# Editing a nanobody against an EthD domain-containing protein

The target is a bacterial EthD domain-containing protein.

Target sequence: MFTLITTVRKNPDVSREDFREFMELVYGPIYAELPQIQEYIHYYVSDQTLGLENQQIDAIVRISFQSREEMHDALQSGSYKQAQEMRRRYMGSTPTGIHSVVVEKTVKFV

Starting nanobody, numbered sequentially along the chain: QWQLVESGGGLVQAGGSLRLSCTASGFGSRPDYMGWYRQTAGNEREWVAFIFRSGGTGYADSVKGRFTISRDNAKNTVYLQMNSLKPEDTAVYYCATSDKRYSLYPKNYFYWGQGTPVTVSS

This is the structural model for those sequences.
């Protein structure tokens, strides 16, 4: 199992509603239909987070593949490349827009 | 389930125009998403444009400025106005829909029409 956690910030000129509409109706389904995906989850972050300044993340994405090789195969697909083209209107670039980390260890207590 | 019927394809000379239509039918609700895709033989389907029920749109770079997507929610119909057509636009054009109830069918999030062929002669 090869797992990534990705934080996503929307572009400033895109409304929250338009961002989520794109994520749920277009972007998510494209990835979910890729045969290499083992797990794919979106967490949409509440604007009710208080006390912290300018750290708004709009979504957190968990995505898992059977292996790193399966991920590389998925990234070569036309569907993935089209999703990358579509998303540029909605999501910022690194370092403050899209940022991914590889999960080394997962522990589930419940 | 949704049924999608495309129409308006045909033969046109380069520089010409066509208007494609896609009518959706199904129980209860209008689709949240309507998209146009195109496919040539031996290739994957290529995204062209989409429109949300809310009115938000998106276009592939290859068609931006030439194609316009619109919808008539009363008729449950989406249109693709294709202007300044090029031979490279030759393909079978498919409409597709997605709905927030997609969680019931995890391997089939998009529902597809039968396609309408478009040929642009040089």
């Amino acid at each position: 199992m090869f797992t990534l956690i990705t934080t996503v910030r929307k572009n400033p000129d895109v409304s929250r509603e338009d961002f989520r509409e794109f994520m749920e109706l277009v972007y998510g389904p494209i990835y979910a239909e890729l045969p290499q995906i083992q797990e794919y989850i979106h967490y949409y972050v509440s604007d009710q987070t208080l006390g912290l300044e300018n750290q708004q993340i709009d979504a957190i994405v968990r995505i898992s593949f059977q292996s790193r090789e399966e991920m590389h195969d998925a990234l070569q697909s036309g569907s993935y490349k089209q999703a990358q083209e579509m998303r540029r209107r909605y999501m910022g670039s690194t370092p403050t827009g899209i940022h991914s980390v590889v999960v080394e260890k997962t522990v589930k207590f419940v | 389930q949704w049924q999608l019927v495309e129409s308006g394809g045909g033969l046109v000379q380069a520089g010409g125009s066509l208007r494609l239509s896609c009518t959706a039918s199904g129980f209860g609700s209008r689709p949240d998403y309507m998209g146009w895709y195109r496919q040539t033989a031996g290739n994957e389907r290529e995204w062209v444009a989409f429109i949300f029920r809310s009115g938000g749109t998106g276009y592939a770079d290859s068609v931006k400025g030439r194609f316009t997507i619109s919808r008539d929610n009363a008729k449950n119909t989406v249109y693709l106005q294709m202007n300044s057509l090029k031979p490279e636009d030759t393909a079978v054009y498919y409409c597709a829909t997605s709905d927030k109830r997609y969680s019931l069918y995890p391997k089939n999030y998009f529902y597809w029409g039968q396609g309408t062929p478009v040929t642009v002669s040089s």

All structures and binding effects here are model predictions, so experiments might show something different.

## The CDR3 loop

Is Y109D a gain-of-affinity edit? In the starting design, our first incumbent, Y109 rests against target P29, A32 and E33, and its backbone hydrogen-bonds to E33. No, predicted affinity falls. The aspartate touches only E33 and loses the hydrogen bond. A short acid is probably a poor substitute for a broad ring, especially beside a glutamate.

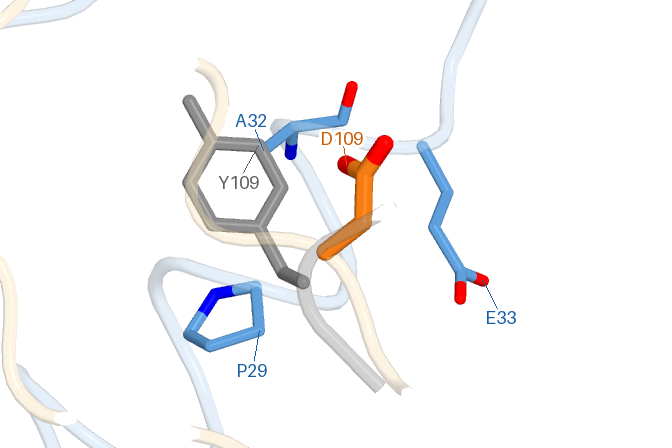
Y109D near target P29, A32 and E33, with the old side chain gray, the new one orange and target residues blue. Only one of the repeated predictions is pictured each time, with dashes for its possible hydrogen bonds; the discussion ignores those that don't recur across predictions.

How does S98Y, which replaces a serine hydrogen-bonded to the backbone of target L25, compare with the incumbent? It probably underperforms. The tyrosine cannot be placed reliably, so its contacts offer no explanation.

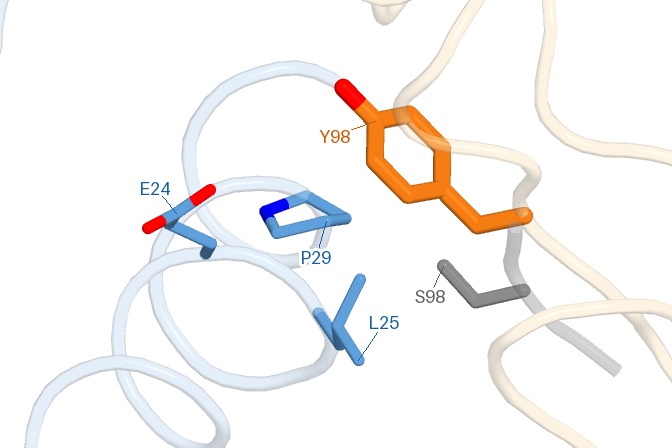
S98Y with target E24, L25 and P29.

True or false: S98W/F110Y would outperform the incumbent? It changes that same serine along with F110, which lies against target P29, I30 and E33 and bonds to E33 through its backbone. False, it is predicted to underperform. W98 meets target L25 without the hydrogen bond, and Y110 keeps only P29. Either loss could outweigh the gains elsewhere, which include a salt bridge from binder K100 to target E24.

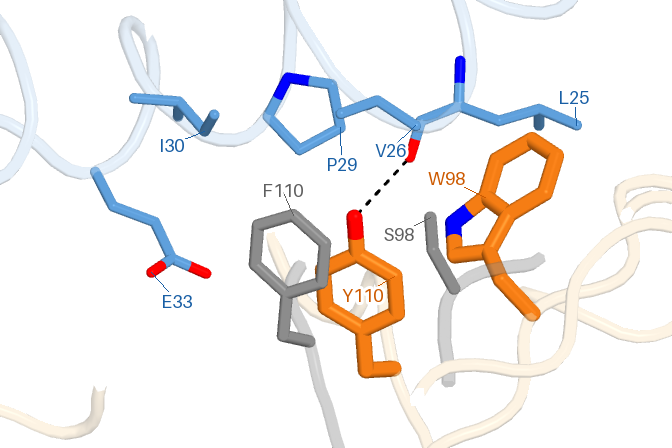
S98W/F110Y with target L25, V26, P29, I30 and E33.

Does P106A, at a position with no lasting target contact, raise affinity? No, computed affinity is about the same. Alanine also stays clear of the target, and although binder K100 again pairs with target E24, no benefit shows. The starting design remains the incumbent.

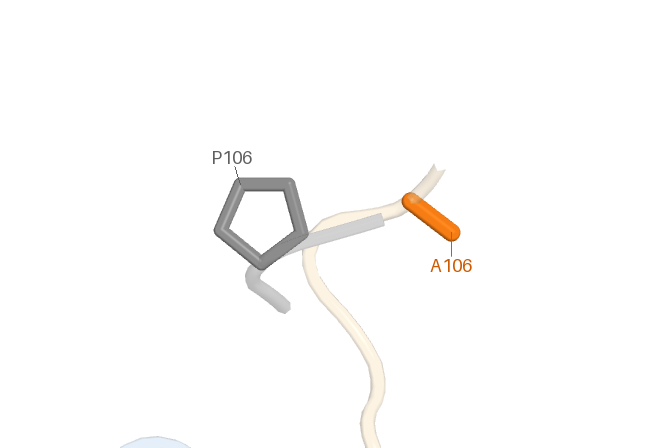
P106A, with the old binder laid onto the new pose and no target residue close enough to draw.

## Positions in CDR2 and CDR3

What does G58N do at a CDR2 glycine that has no consistent contact with the target? It probably outperforms the incumbent, and it is carried forward. The asparagine hydrogen-bonds to the backbone of target M86 and leans on R89, while binder W47 and F50 gain contacts with target Q82 and V26, respectively. The amide seems to bridge a gap that glycine leaves open.

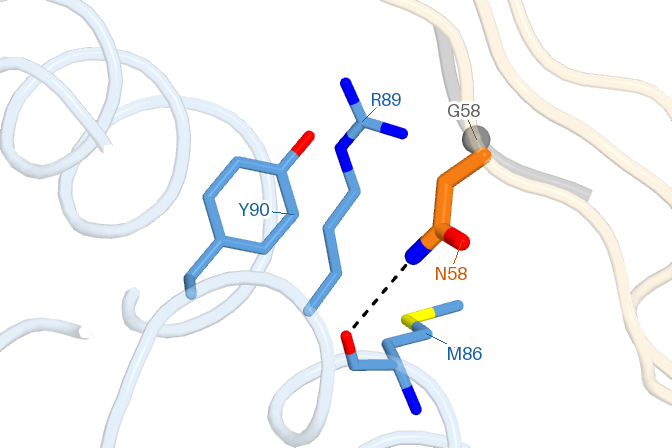
G58N with target M86, R89 and Y90.

Would Y109R, exchanging the ring on target P29, A32 and E33 for a positive charge, beat the new incumbent? No, it is expected to bind less well. Arginine retains only P29 and forms no salt bridge with E33. Since both charges fare worse here, the ring's flat surface is likely what counts.

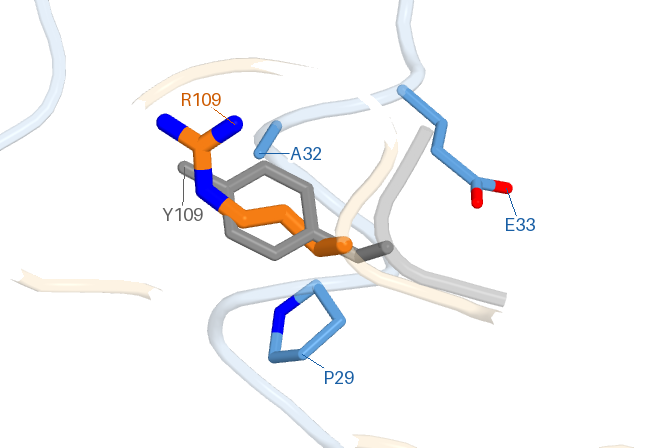
Y109R with target P29, A32 and E33.

Is there affinity to gain from K107P, where the lysine only grazes target E33, L34 and P35? No, modelled affinity is essentially unchanged. Proline brushes target A32 and E33, suggesting that one marginal contact simply replaces another.

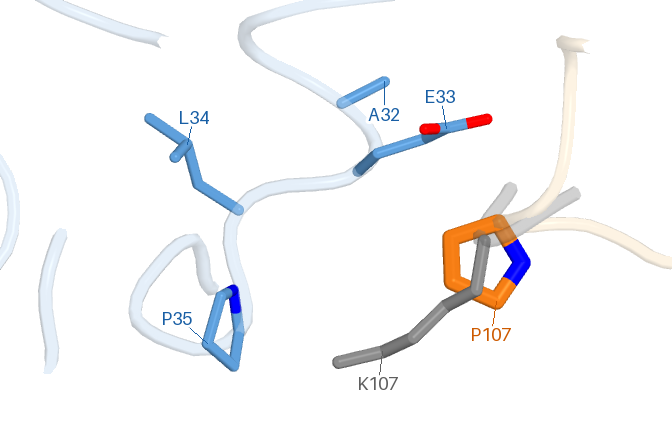
K107P with target A32, E33, L34 and P35.

How does K100S fare, given that the incumbent's lysine lies against target E24 and forms a salt bridge with it? It probably matches the incumbent. Serine only skims target E24 and L25, so the bridge appears to add little, as is common for charge pairs exposed to water.

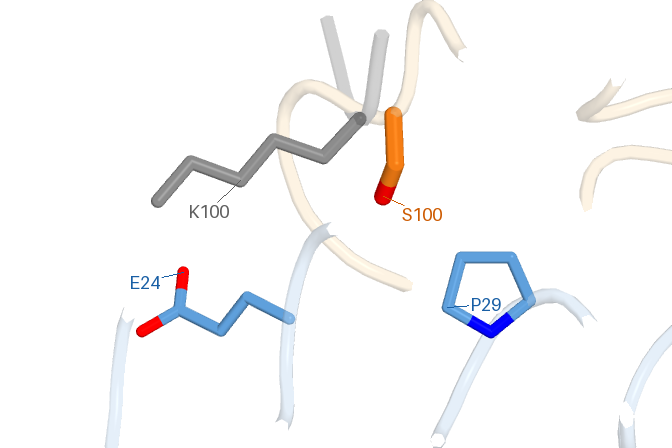
K100S with target E24 and P29.

True or false: F52L, which shrinks a CDR2 side chain touching target E21, F22, L25 and V26, would outperform the incumbent? True, predicted binding improves, and the edit joins G58N. Leucine sits against target D18, E21 and Y90. The backbone of binder R53 now bonds to target E21, and binder S54 switches its hydrogen bond from E21 to D18. The smaller side chain may let the loop settle more favorably along this helix.

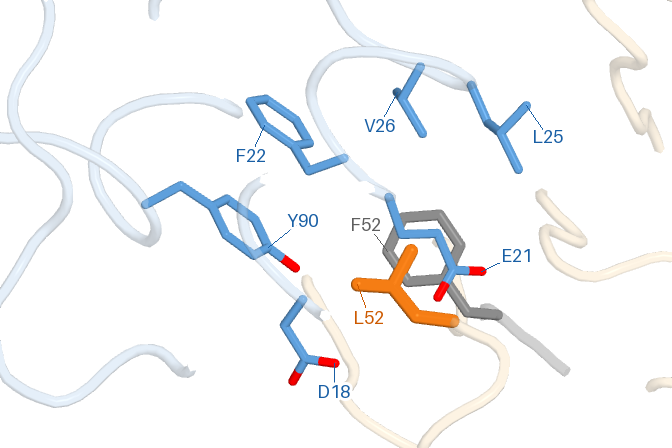
F52L with target D18, E21, F22, L25, V26 and Y90.

## Across the three loops

Does S54R/F110M increase affinity? Binder S54 now bonds to target D18, while F110 covers target P29, I30 and E33. No, predicted affinity drops sharply. R54 trades the hydrogen bond for contact with target E17 and E21, M110 misses I30, and binder L52 loses D18 and E21. A disturbed CDR2, poorer hydrophobic packing in CDR3, or both could be responsible.

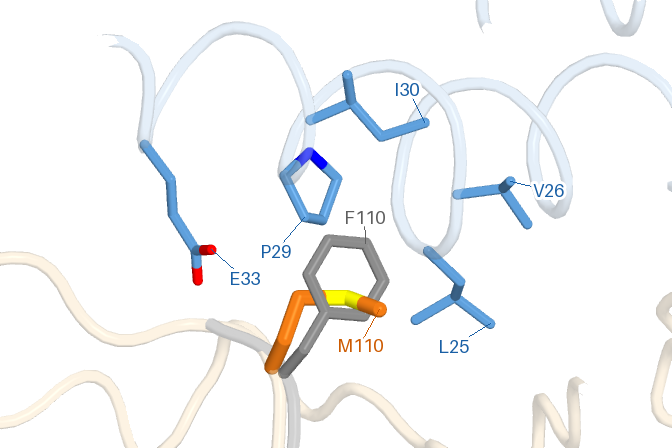
F110M with target L25, V26, P29, I30 and E33.

How does Y33M/N108I affect the binder, when Y33 in CDR1 rests on target L25 and V26 and N108 hardly reaches target E33? It probably underperforms by a wide margin. M33 keeps both partners, while I108 meets target P29 and binder Y109 loses P29 and A32. Isoleucine may be displacing that tyrosine, though the cost of the two edits cannot be separated.

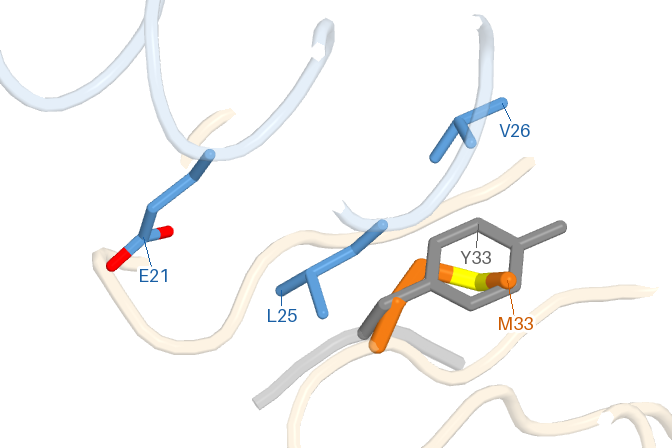
Y33M with target E21, L25 and V26.

Would F50M/G56N outperform the incumbent? Binder F50 contacts target F22, V26, M86 and Y90, whereas G56 has no regular partner. Yes, it is predicted to bind better, and both edits are kept. M50 holds on to F22 and Y90, and N56 touches target D18 and hydrogen-bonds to Y90. Binder N58 also reaches Y90, and framework Y37 meets target M86. Together the edits seem to improve the fit around Y90.

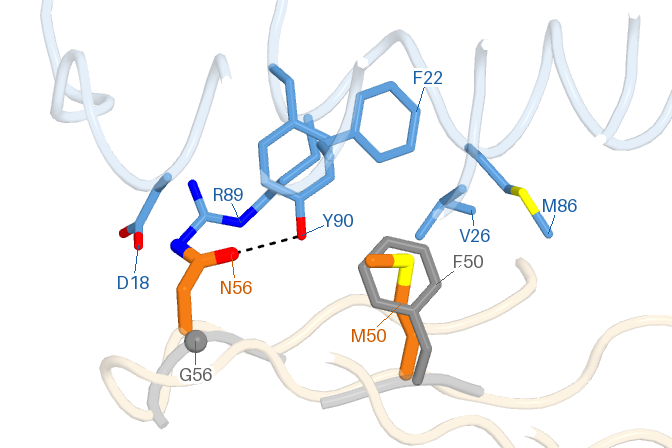
F50M/G56N with target D18, F22, V26, M86, R89 and Y90.

Is S98I, at the serine bonded to the backbone of target L25, a gain-of-affinity edit? No, computed affinity falls steeply. Isoleucine touches target L25 and P29, but its side chain cannot hydrogen-bond, and binder Y33 and K100 lose packing against target L25 and E24, respectively. As with tyrosine and tryptophan, it may be too bulky for a spot suited to a small hydroxyl.

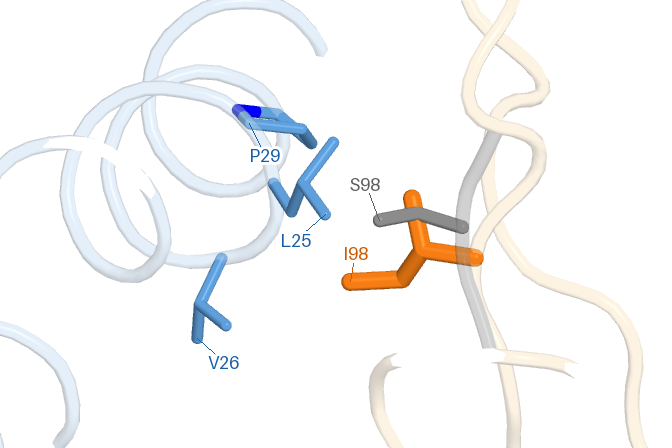
S98I with target L25, V26 and P29.

How does N58M compare, replacing the amide that bonds to the backbone of target M86 and lies along R89 and Y90? It probably falls far short of the incumbent. Methionine touches all three but loses the hydrogen bond, and binder Y37, W47 and M50 each give up a contact. New bonds from binder S54 and N56 do not compensate, suggesting that position 58 depends on its polar anchor.

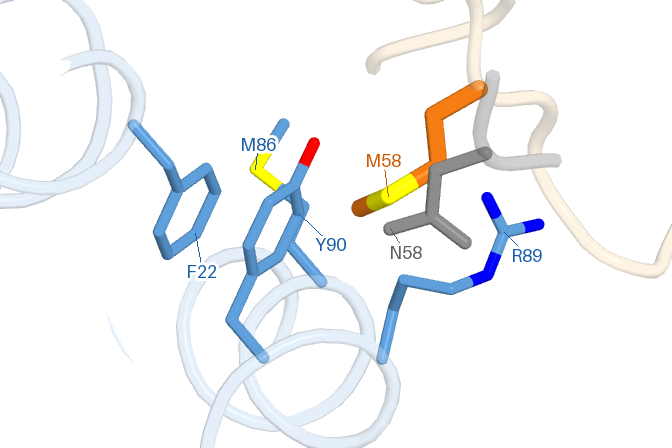
N58M with target F22, M86, R89 and Y90.

True or false: K107E would beat the incumbent, whose lysine now rests on target E33 and bonds to the backbone of I37? False, the two are predicted to tie. Glutamate scarcely reaches E33. The tolerance of a charge reversal suggests that the lysine's contacts are dispensable.

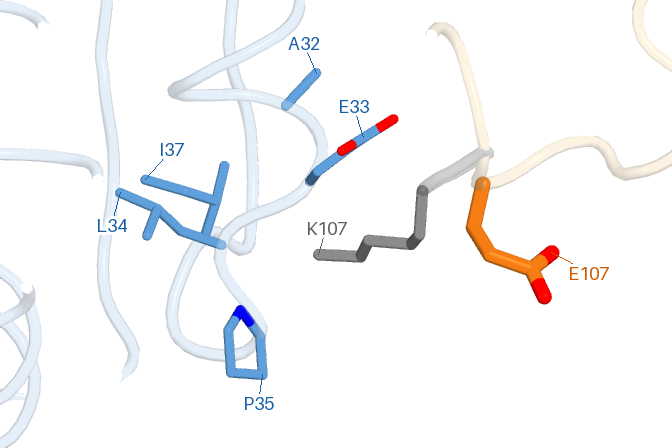
K107E with target A32, E33, L34, P35 and I37.

## CDR1 and CDR2

Does D32Y, at a CDR1 aspartate lying against target L25, improve affinity? No, modelled affinity stays about level. The tyrosine makes only glancing contact with target E21, so its larger surface apparently goes unused.

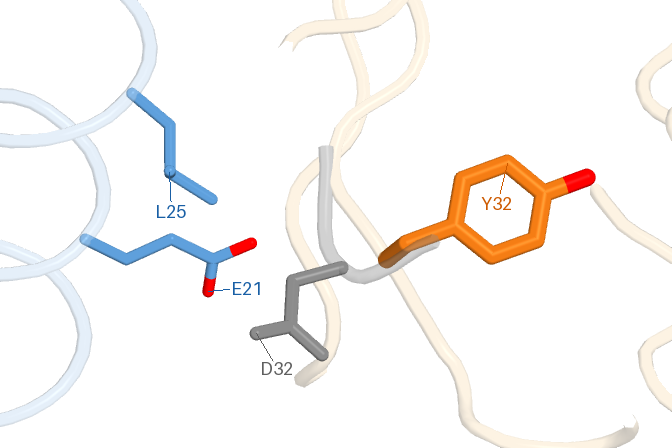
D32Y with target E21 and L25.

What is the effect of T57G, which removes a side chain lightly touching target R89 and Y90? It probably matches the incumbent. Glycine still grazes R89, though binder N56 loses contact with target D18. The threonine seems to contribute little.

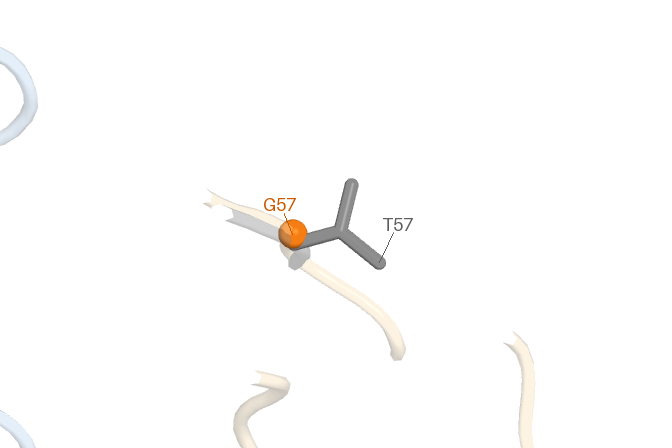
T57G, with no target residue close enough to draw.

Would N56Y/K107Q outperform the incumbent? Binder N56 touches target D18 and bonds to Y90, and K107 contacts target E33 and I37. No, it is expected to underperform. Y56 keeps both neighbors but moves its hydrogen bond to target R89, while Q107 has no lasting contact. The earlier ties at 107 make position 56 the likelier cause, but no variant isolates it.

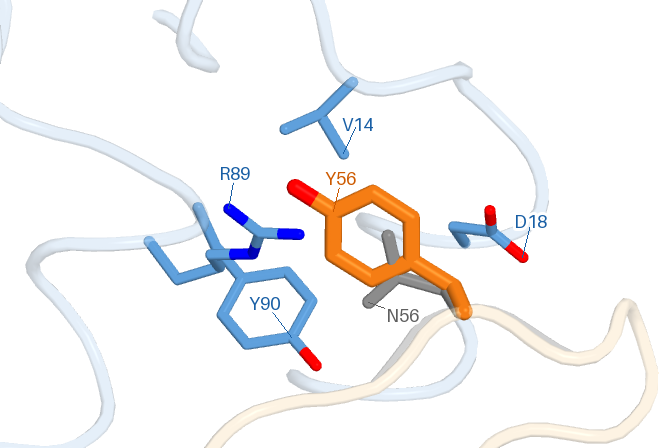
N56Y with target V14, D18, R89 and Y90.

## The whole interface

The best design carries F50M/F52L/G56N/G58N, all in CDR2. It is predicted to bind far better than the start, and its interface is modelled with confidence.

Final sequence: QWQLVESGGGLVQAGGSLRLSCTASGFGSRPDYMGWYRQTAGNEREWVAMILRSGNTNYADSVKGRFTISRDNAKNTVYLQMNSLKPEDTAVYYCATSDKRYSLYPKNYFYWGQGTPVTVSS

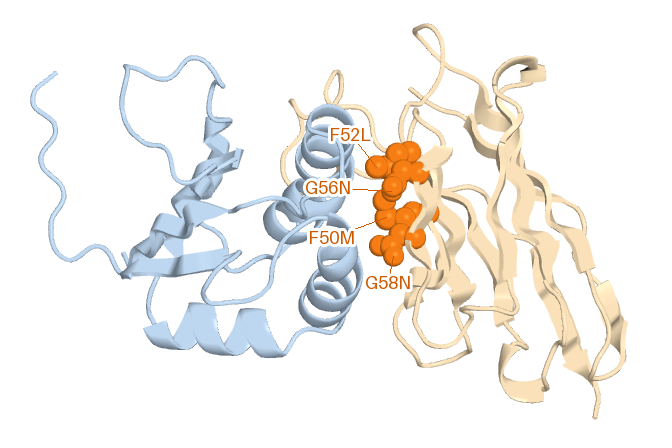
The final complex, with the target pale blue, the binder pale orange and side chains that differ from the start as orange spheres.

In CDR2, the predictions favor moderately sized hydrophobic side chains beside short polar ones. That means leucine at 52, asparagine at 58 to reach the backbone of target M86, and M50 together with N56 around target Y90. Serine at 54 supplies a hydrogen bond to target D18.

In CDR3, they favor a small hydrogen-bond donor at 98 facing target L25, and the aromatic pair Y109 and F110 over target P29 to E33. Binder Y33 covers target L25 and V26, while framework Y37, R45 and W47, never edited here, hold the helix spanning target Q82 to M86.

The predictions argue against bulk at binder position 98, charge at 109 and methionine at 58, and, less directly, against replacing F110. The single edits tried at 32, 57, 100, 106 and 107 make little computed difference.